# Designing a nanobody against a nucleotide pyrophosphohydrolase

The target, nucleotide pyrophosphohydrolase from Candidatus Bathyarchaeota archaeon: MSPCTFNEAKRLVRELVKAKGFPDDESALTQKLLWAFVELGEAADAYKKGESWNIISEELVDAIFYILDFIGLVEKTQGIEIDVDKIFLEKWKKNMERPKQYGQRRDIKRQNPSENSIEL

The starting nanobody binder, numbered sequentially along its chain: QVKLQESGGGLVQPGESLTLSCAVSVRFDRGYIVGWYRQAPGKQREMVASILSNGLLFYLDSVKGRFTVSRDNTKNTVKLQMNSLKPEDTAIYYCNADLKEGLGSINYWGQGTQVTVSS

A model of the two together, with the target as the first chain:
């Protein structure tokens, strides 16, 4: 079985929302983003309380569901397509091409605070 | 059944304050988002302020620093303190409770209360 792509997961989430009659109009856009924050908070709380990794992971997947739901609702309400897999890969490639600056920049600021980082 | 009852709207002058209150008849034993939306004539309903069940607060940019949302669990009320009111704040204000339901949510809305800031 091939793994689910982000675009496939988005489609499945949108199918679930429609099947269950969950909010699916433009007025729900803000709430879906806020629900992602709620679920991330649940994951952080579960981690702080020492709950199982399965429980923590389920809360994180809940957040992913709301994020994909938001993207799909934007597509519906704006009449556009958003290729999540393409966006992810392009961002990954761009960031892999960036120079590694972590240790040099931080150490320089502690020892020579007047020096500036020129790459971000 | 969840019921939301708003009060505290009215007519005020620019720069004055109002406090809106919402009595909420729901147990908050699951994930929730509660708060206030508003709708001016001819415009879409917009979120004004929300309280998430994890304690985070979100505000519409134009009301930040002027409005404060709060919740009293012991009295089951959600309040919106509106200071430094402007004519552009004129709208019907709605209390909203959005409760987690599986991988989605169910919205409950109050009847709305009119806030009018004279120009």
């Amino acid at each position: 079985m091939s793994p689910c792509t982000f675009n496939e997961a988005k489609r499945l989430v949108r199918e679930l929302v429609k099947a269950k009659g969950f909010p699916d109009d433009e007025s729900a856009l803000t709430q879906k983003l806020l629900w992602a924050f709620v679920e991330l908070g649940e994951a952080a709380d579960a981690y702080k309380k020492g709950e199982s990794w399965n429980i923590i992971s389920e809360e994180l997947v809940d957040a992913i569901f709301y994020i994909l739901d938001f993207i799909g609702l934007v597509e519906k309400t704006q009449g556009i397509e958003i290729d999540v897999d393409k966006i992810f890969l392009e961002k990954w490639k761009k960031n892999m091409e960036r120079p590694k600056q972590y240790g040099q920049r931080r150490d320089i600021k502690r020892q020579n605070p007047s020096e500036n980082s020129i790459e971000l | 059944q969840v019921k939301l009852q708003e009060s505290g709207g009215g007519l005020v002058q620019p720069g004055e304050s109002l406090t809106l209150s919402c009595a909420v008849s729901v147990r908050f034993d699951r994930g929730y988002i509660v708060g206030w939306y508003r709708q001016a004539p001819g415009k879409q309903r917009e979120m004004v302020a929300s309280i998430l069940s994890n304690g985070l607060l979100f505000y519409l940019d134009s009301v930040k620093g002027r409005f404060t949302v709060s919740r009293d669990n012991t009295k089951n009320t959600v309040k919106l303190q509106m200071n430094s009111l402007k004519p552009e704040d004129t709208a019907i204000y709605y209390c909203n409770a959005d409760l987690k339901e599986g991988l989605g949510s169910i919205n409950y809305w109050g009847q709305g209360t009119q806030v009018t800031v004279s120009s």

All structures and binding outcomes here are computed, not measured.

## 1. Binder position 56

Problem: With tyrosine in place of Leu56 in CDR2, should we expect the binder to improve?

Solution: Yes, improvement is expected, and this mutant becomes the current lead. Both side chains rest against target Phe37, which an aromatic partner may suit better. The binder's Met47 and Phe58 gain contact with target Leu34 and Thr30, respectively, although its Asn54 and Phe58 give up interactions with Phe37.

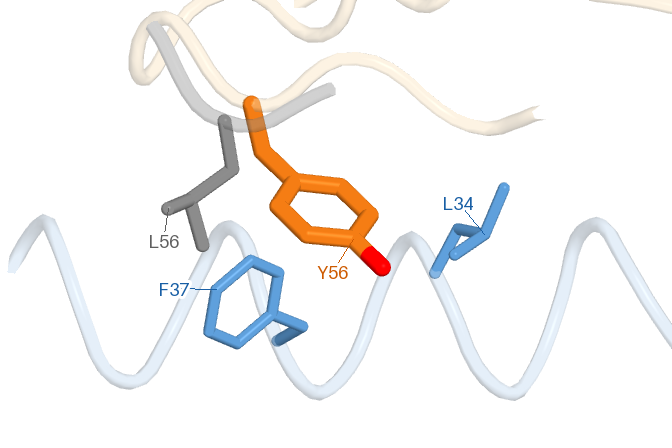
Tyrosine (orange) in place of Leu56 (gray), with target Leu34 and Phe37 (blue). Throughout, dashed lines are the polar contacts of just the one model drawn; the description keeps to bonds found in a majority of the models.

## 2. Binder position 33

Problem: Is predicted binding better with valine in place of Ile33 in CDR1, or not?

Solution: It is far worse. Isoleucine lies against target Leu34 and Trp35, and the shorter valine may leave that hydrophobic patch poorly filled. The mutant cannot be placed reliably, so its contacts are unknown.

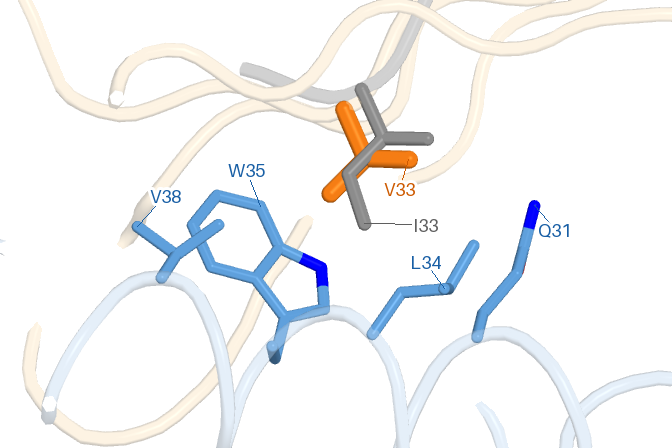
Valine in place of Ile33, with target Gln31, Leu34, Trp35 and Val38.

## 3. Binder position 101

Problem: With arginine in place of Glu101 in CDR3, does predicted binding go down?

Solution: Yes, it goes down. Glutamate sits against target Phe22, whereas arginine only grazes it. Neither forms a salt bridge, so lost packing may matter more than the reversed charge.

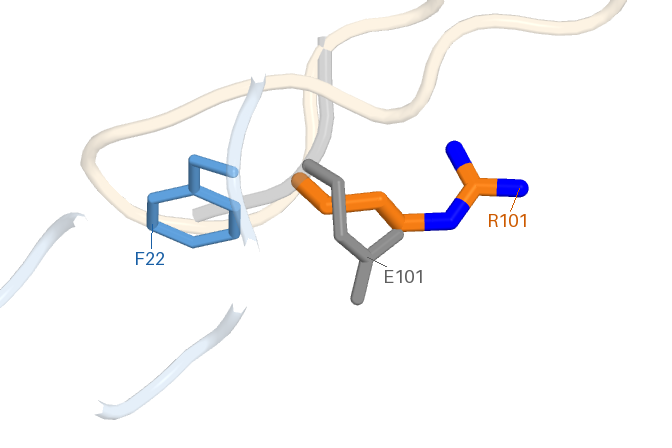
Arginine in place of Glu101, with target Phe22.

## 4. Binder position 105

Problem: Is the predicted effect on affinity of valine in place of Ser105 in CDR3 positive, negative or null?

Solution: Strongly negative. Serine fits against target Trp35, while the mutant yields no trustworthy bound structure. Perhaps valine's branch next to the backbone is awkward here.

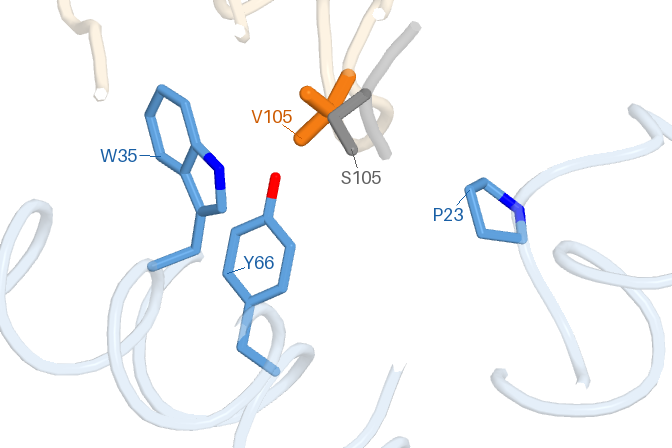
Valine in place of Ser105, with target Pro23, Trp35 and Tyr66.

## 5. Binder position 102

Problem: Tyrosine in place of Gly102 in CDR3: good idea or bad idea for binding?

Solution: Bad idea; predicted binding drops sharply. Both residues hardly reach target Tyr66, so the contacts offer no explanation. The loop may need glycine's backbone freedom.

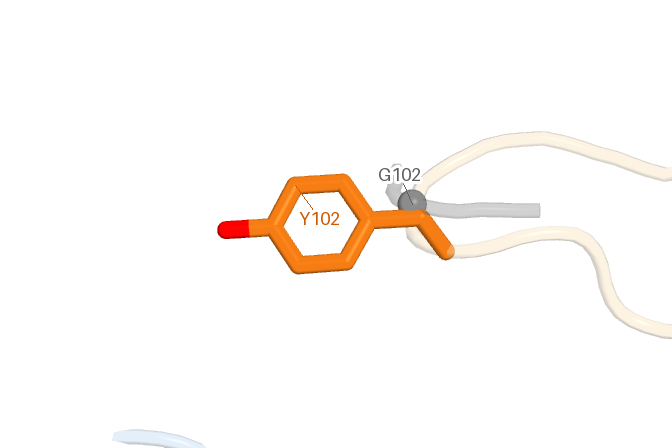
Tyrosine in place of the binder's Gly102.

## 6. Binder position 54

Problem: If we introduce tryptophan in place of Asn54 in CDR2, should we expect improvement?

Solution: No, expect a decline. Asparagine only brushes target Phe37 and Val38. Tryptophan covers both, reaches target Gly41 and Glu42, and hydrogen-bonds to the Val38 backbone, while binder Arg30 gains salt bridges. However, the binder's framework residues Tyr37 and Met47 lose target Gln31 and Thr30, respectively, which may outweigh those gains.

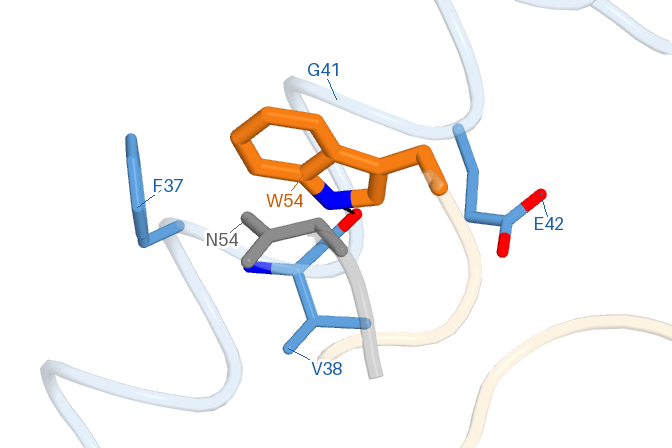
Tryptophan in place of Asn54, with target Phe37, Val38, Gly41 and Glu42.

## 7. Binder position 98

Problem: Is predicted binding better with asparagine in place of Asp98 in CDR3, or not?

Solution: Better, yes, and this mutant becomes the current lead. Asparagine keeps the contact with target Gln31 and the hydrogen bond to target Trp35, though it no longer packs against that ring. Binder Lys100 gains a hydrogen bond to target Tyr66. Shedding a negative charge while staying polar plausibly suits a surface bearing the target's acidic Glu39 and Asp62.

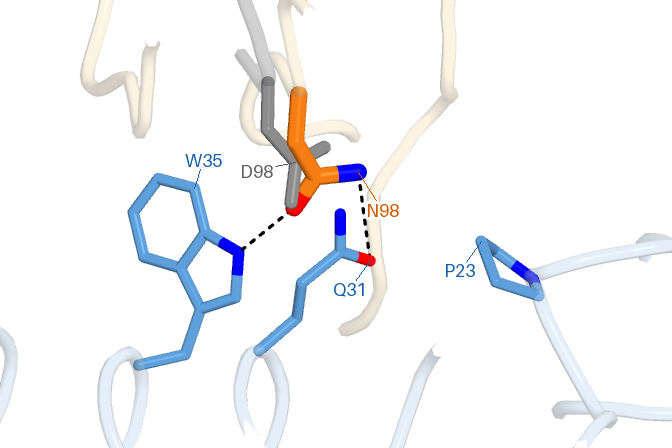
Asparagine in place of Asp98, with target Pro23, Gln31 and Trp35.

## 8. Binder position 31

Problem: Does modelled binding fall with asparagine in place of Gly31 in CDR1?

Solution: Yes, steeply. Like glycine, asparagine scarcely meets target Trp35. Meanwhile, binder Met47, Phe58 and Lys100 lose their respective links to target Leu34, Thr30 and Tyr66. The substitution seems to unsettle the interface without adding anything useful.

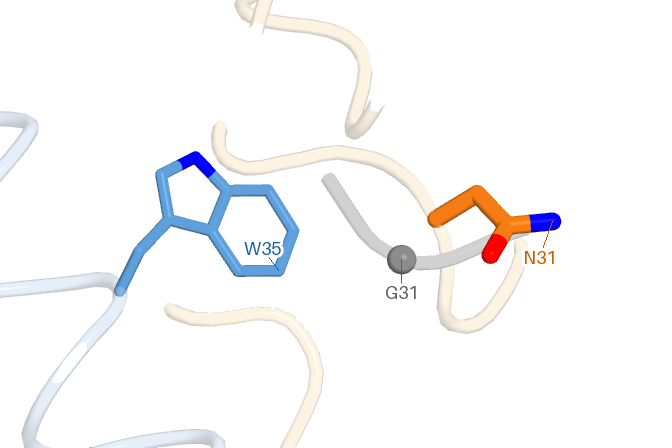
Asparagine in place of Gly31, with target Trp35.

## 9. Binder position 32

Problem: Does isoleucine in place of Tyr32 in CDR1 have a positive, negative or null effect on computed affinity?

Solution: A large negative one. Neither residue has much contact with target Trp35. Binder Arg30 gains a salt bridge to target Glu42, but the links lost in the previous mutant disappear again. Tyrosine may therefore work indirectly, by supporting the loop's shape.

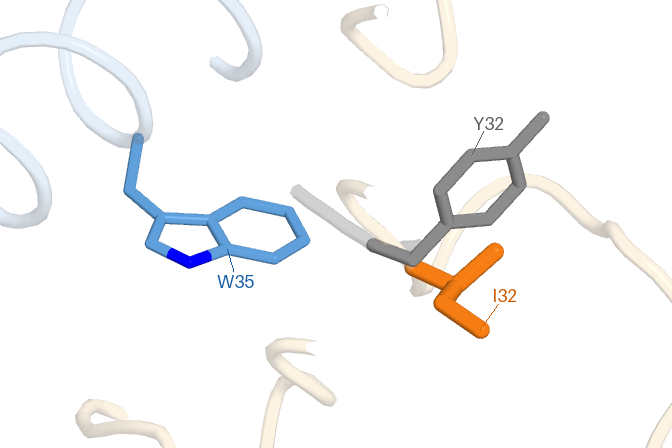
Isoleucine in place of Tyr32, with target Trp35.

## 10. Binder positions 100 and 103

Problem: Asparagine in place of Lys100 and methionine in place of Leu103, both in CDR3: good idea or bad?

Solution: Bad; expected binding falls a long way. Asparagine still meets target Trp35 and Tyr66, but a hydrogen bond replaces the salt bridge to target Glu39. Methionine retains target Leu16 and Phe65 but loses Asp62. Either substitution could be responsible.

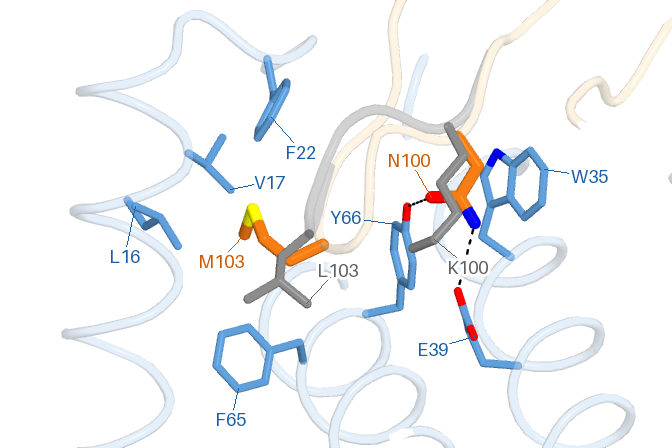
Asparagine in place of Lys100 and methionine in place of Leu103, with target residues including Leu16, Trp35, Glu39 and Phe65.

## 11. Binder positions 100 and 105

Problem: Should we expect improvement from valine in place of Lys100 and methionine in place of Ser105 in CDR3?

Solution: No, expect a large decline. Valine still touches target Trp35 but cannot form lysine's salt bridge to Glu39 or hydrogen bond to Tyr66. Methionine extends beyond Trp35 to target Pro23, Gln31 and Lys32. The missing charge is a plausible cause, though the pairing prevents assigning blame.

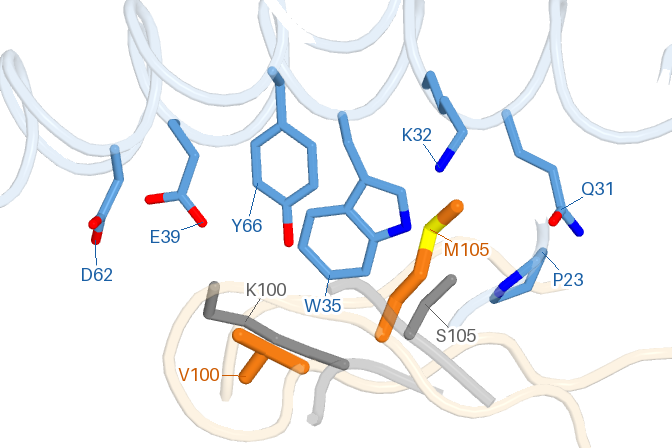
Valine in place of Lys100 and methionine in place of Ser105, with target residues including Pro23, Trp35, Glu39 and Tyr66.

## 12. Binder positions 96 and 104

Problem: Is predicted binding better with tyrosine in place of Asn96 and valine in place of Gly104 in CDR3, or not?

Solution: It is much worse. In the current lead, Asn96 hydrogen-bonds to target Gln31, and the Gly104 backbone to target Tyr66. Added bulk could disrupt either bond, but the mutant's placement is too uncertain to tell.

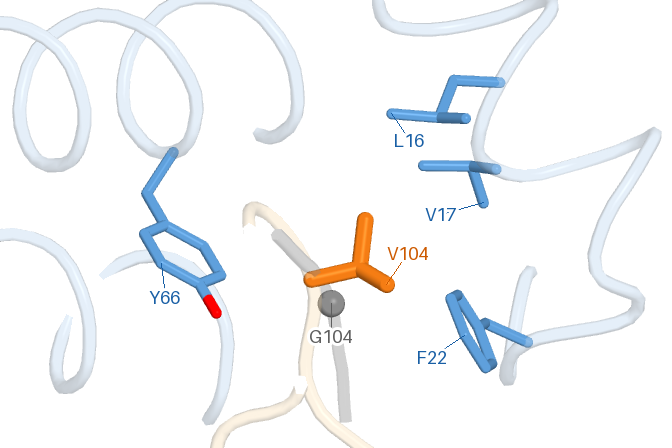
Valine in place of Gly104, with target Leu16, Val17, Phe22 and Tyr66.

## 13. Binder position 52

Problem: With isoleucine in place of Leu52 in CDR2, does computed binding weaken?

Solution: Yes, it weakens. Both isomers contact target Leu34, Phe37 and Val38, but binder Phe58 loses its hold on Leu34. Moving the side chain's branch may disturb neighbouring packing.

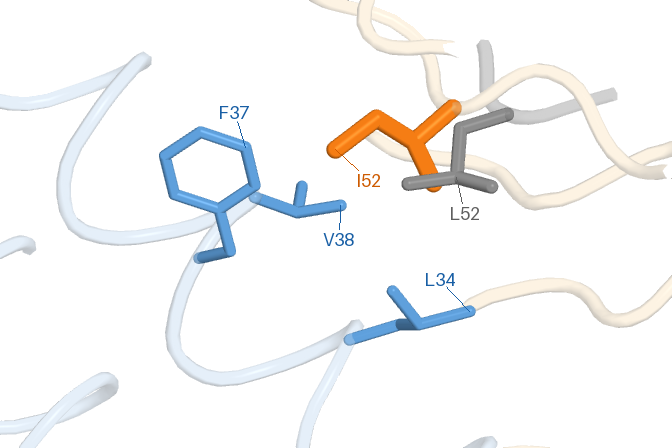
Isoleucine in place of Leu52, with target Leu34, Phe37 and Val38.

## 14. Binder position 52

Problem: Is the predicted effect of phenylalanine in place of Leu52 positive, negative or null?

Solution: Heavily negative, and no dependable complex emerges. The ring may be too large for leucine's space against target Leu34, Phe37 and Val38. Together with the isoleucine mutant, this suggests that hydrophobicity needs a matching shape.

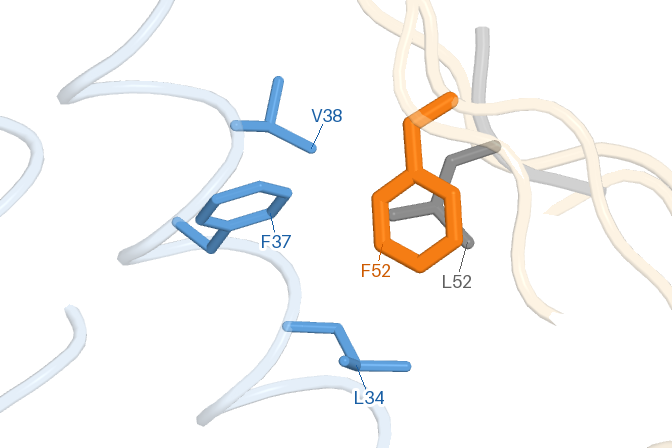
Phenylalanine in place of Leu52, with target Leu34, Phe37 and Val38.

## 15. Binder position 104

Problem: Lysine in place of Gly104 in CDR3: a good move for binding or a bad one?

Solution: A bad one; predicted affinity plunges, and the bound arrangement is uncertain. Glycine may permit the turn that presents its backbone to target Tyr66 for hydrogen bonding. That would also fit the earlier mutant carrying valine here.

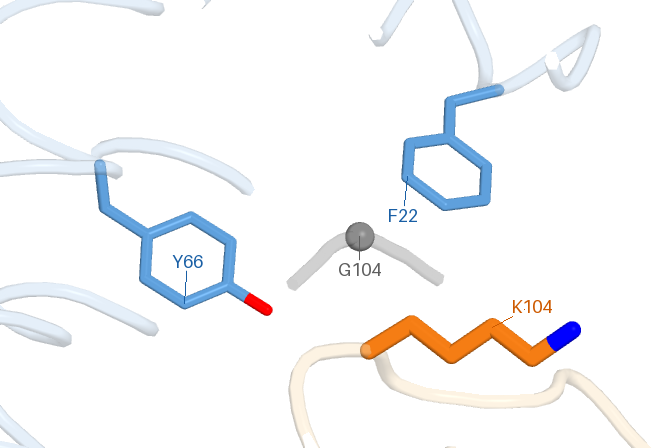
Lysine in place of Gly104, with target Phe22 and Tyr66.

## 16. Binder positions 56 and 100

Problem: With leucine back in place of Tyr56 in CDR2 and leucine in place of Lys100 in CDR3, should we expect improvement?

Solution: No, expect a steep decline. Leu56 only skims target Phe37, and binder Leu52 loses that ring. Leu100 keeps target Trp35 but forfeits the bonds to Glu39 and Tyr66. The first mutant favors tyrosine at 56, but each substitution's share here is unknown.

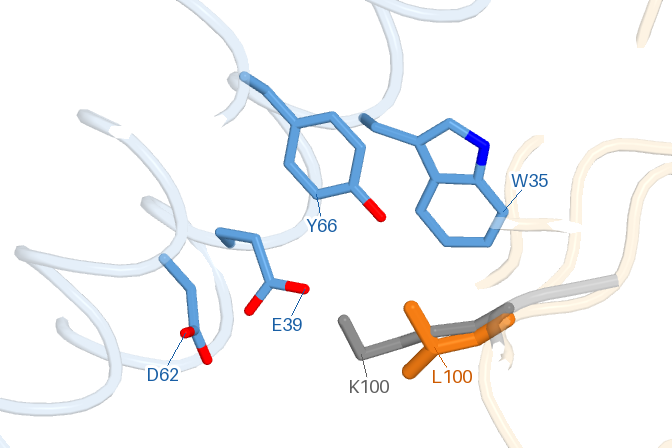
Leucine in place of Lys100, with target Trp35, Glu39, Asp62 and Tyr66.

## 17. Binder position 58

Problem: Is modelled binding better with leucine in place of Phe58 in CDR2, or not?

Solution: No, it is far worse. Phenylalanine spans target Thr30 and Leu34, while leucine reaches only Leu34. Binder Met47 also loses Leu34, and binder Lys100 its hydrogen bond to target Tyr66. The broad ring probably helps seat the nanobody on the helix.

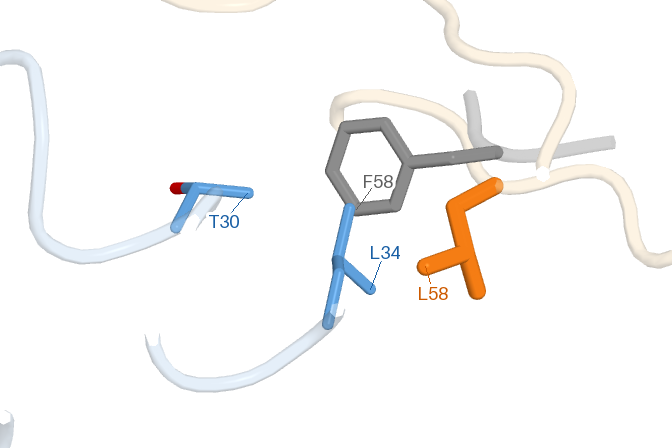
Leucine in place of Phe58, with target Thr30 and Leu34.

## 18. Binder position 98

Problem: Does predicted binding drop with valine in place of Asn98 in CDR3?

Solution: Yes, sharply, and the mutant has no convincing docked position. Asparagine, like aspartate before it, lies against target Gln31 and hydrogen-bonds to target Trp35. Valine's side chain cannot make that bond, suggesting that neutrality alone is insufficient.

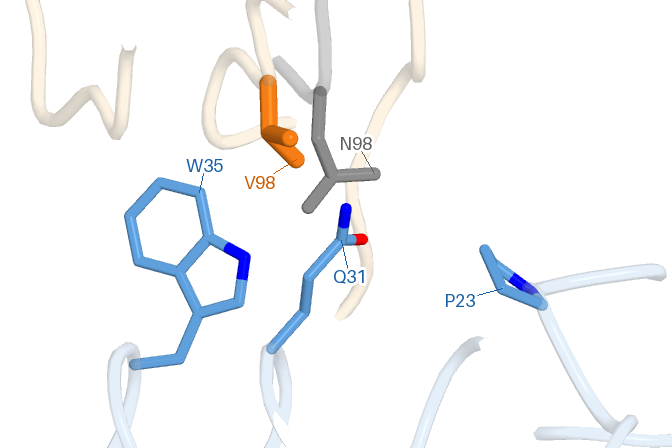
Valine in place of Asn98, with target Pro23, Gln31 and Trp35.

## 19. Binder positions 31 and 33

Problem: With lysine in place of Gly31 and methionine in place of Ile33 in CDR1, is the predicted effect on affinity positive, negative or null?

Solution: Strongly positive, and this mutant becomes the current lead. Where glycine hardly reaches target Trp35, lysine lies against it and forms a salt bridge with target Glu42. Methionine keeps target Leu34 and Trp35 and adds Gln31, although binder Leu52 loses target Val38. Complementary charge and longer reach may both help, but neither substitution is tested alone.

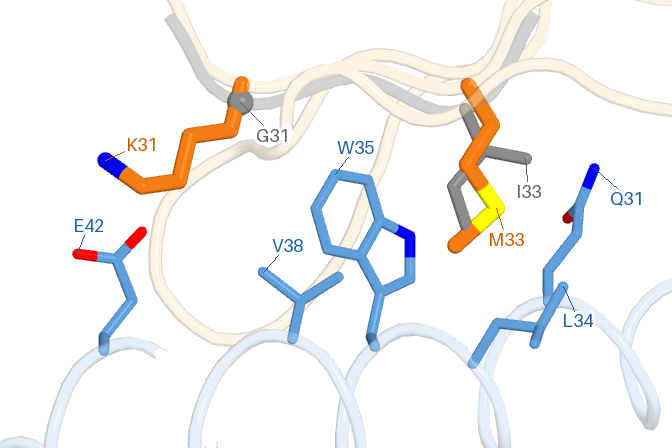
Lysine in place of Gly31 and methionine in place of Ile33, with target Gln31, Leu34, Trp35, Val38 and Glu42.

## What this target wants from a binder

The best design overall carries Lys31, Met33, Tyr56 and Asn98. It is predicted to bind far better than the starting nanobody, with a confidently modelled interface.

Its sequence: QVKLQESGGGLVQPGESLTLSCAVSVRFDRKYMVGWYRQAPGKQREMVASILSNGYLFYLDSVKGRFTVSRDNTKNTVKLQMNSLKPEDTAIYYCNANLKEGLGSINYWGQGTQVTVSS

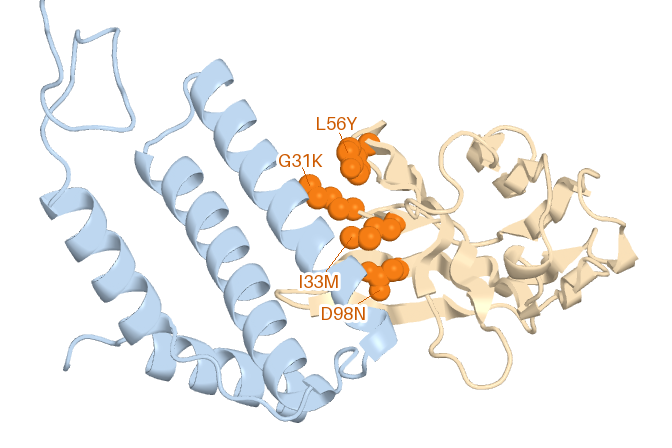
The final complex, with the target pale blue, the binder pale orange and side chains that differ from the start as orange spheres.

The predictions favor well-fitted hydrophobic cover for the target helix bearing Thr30, Leu34, Trp35 and Phe37. The binder supplies it with methionine at 33 and 47, leucine at 52, and aromatic rings at 56 and 58.

They also favor polar partners for target Gln31 and Trp35, provided by binder Tyr37, Asn96, Asn98 and Asn107, with a neutral amide preferred at 98. Binder lysines at 31 and 100 complement target Glu42 and Glu39, though the evidence for each comes from paired substitutions. In CDR3, binder Glu101 meets target Phe22, and binder Leu103 covers target Leu16 and Phe65.

On the binder, the predictions argue against replacing Gly102, Gly104 or Tyr32, shrinking positions 33 or 58, reshaping Leu52, or putting valine at 98 or 105. Extra contacts, as with tryptophan at 54, are no assurance of better predicted binding when established ones are lost.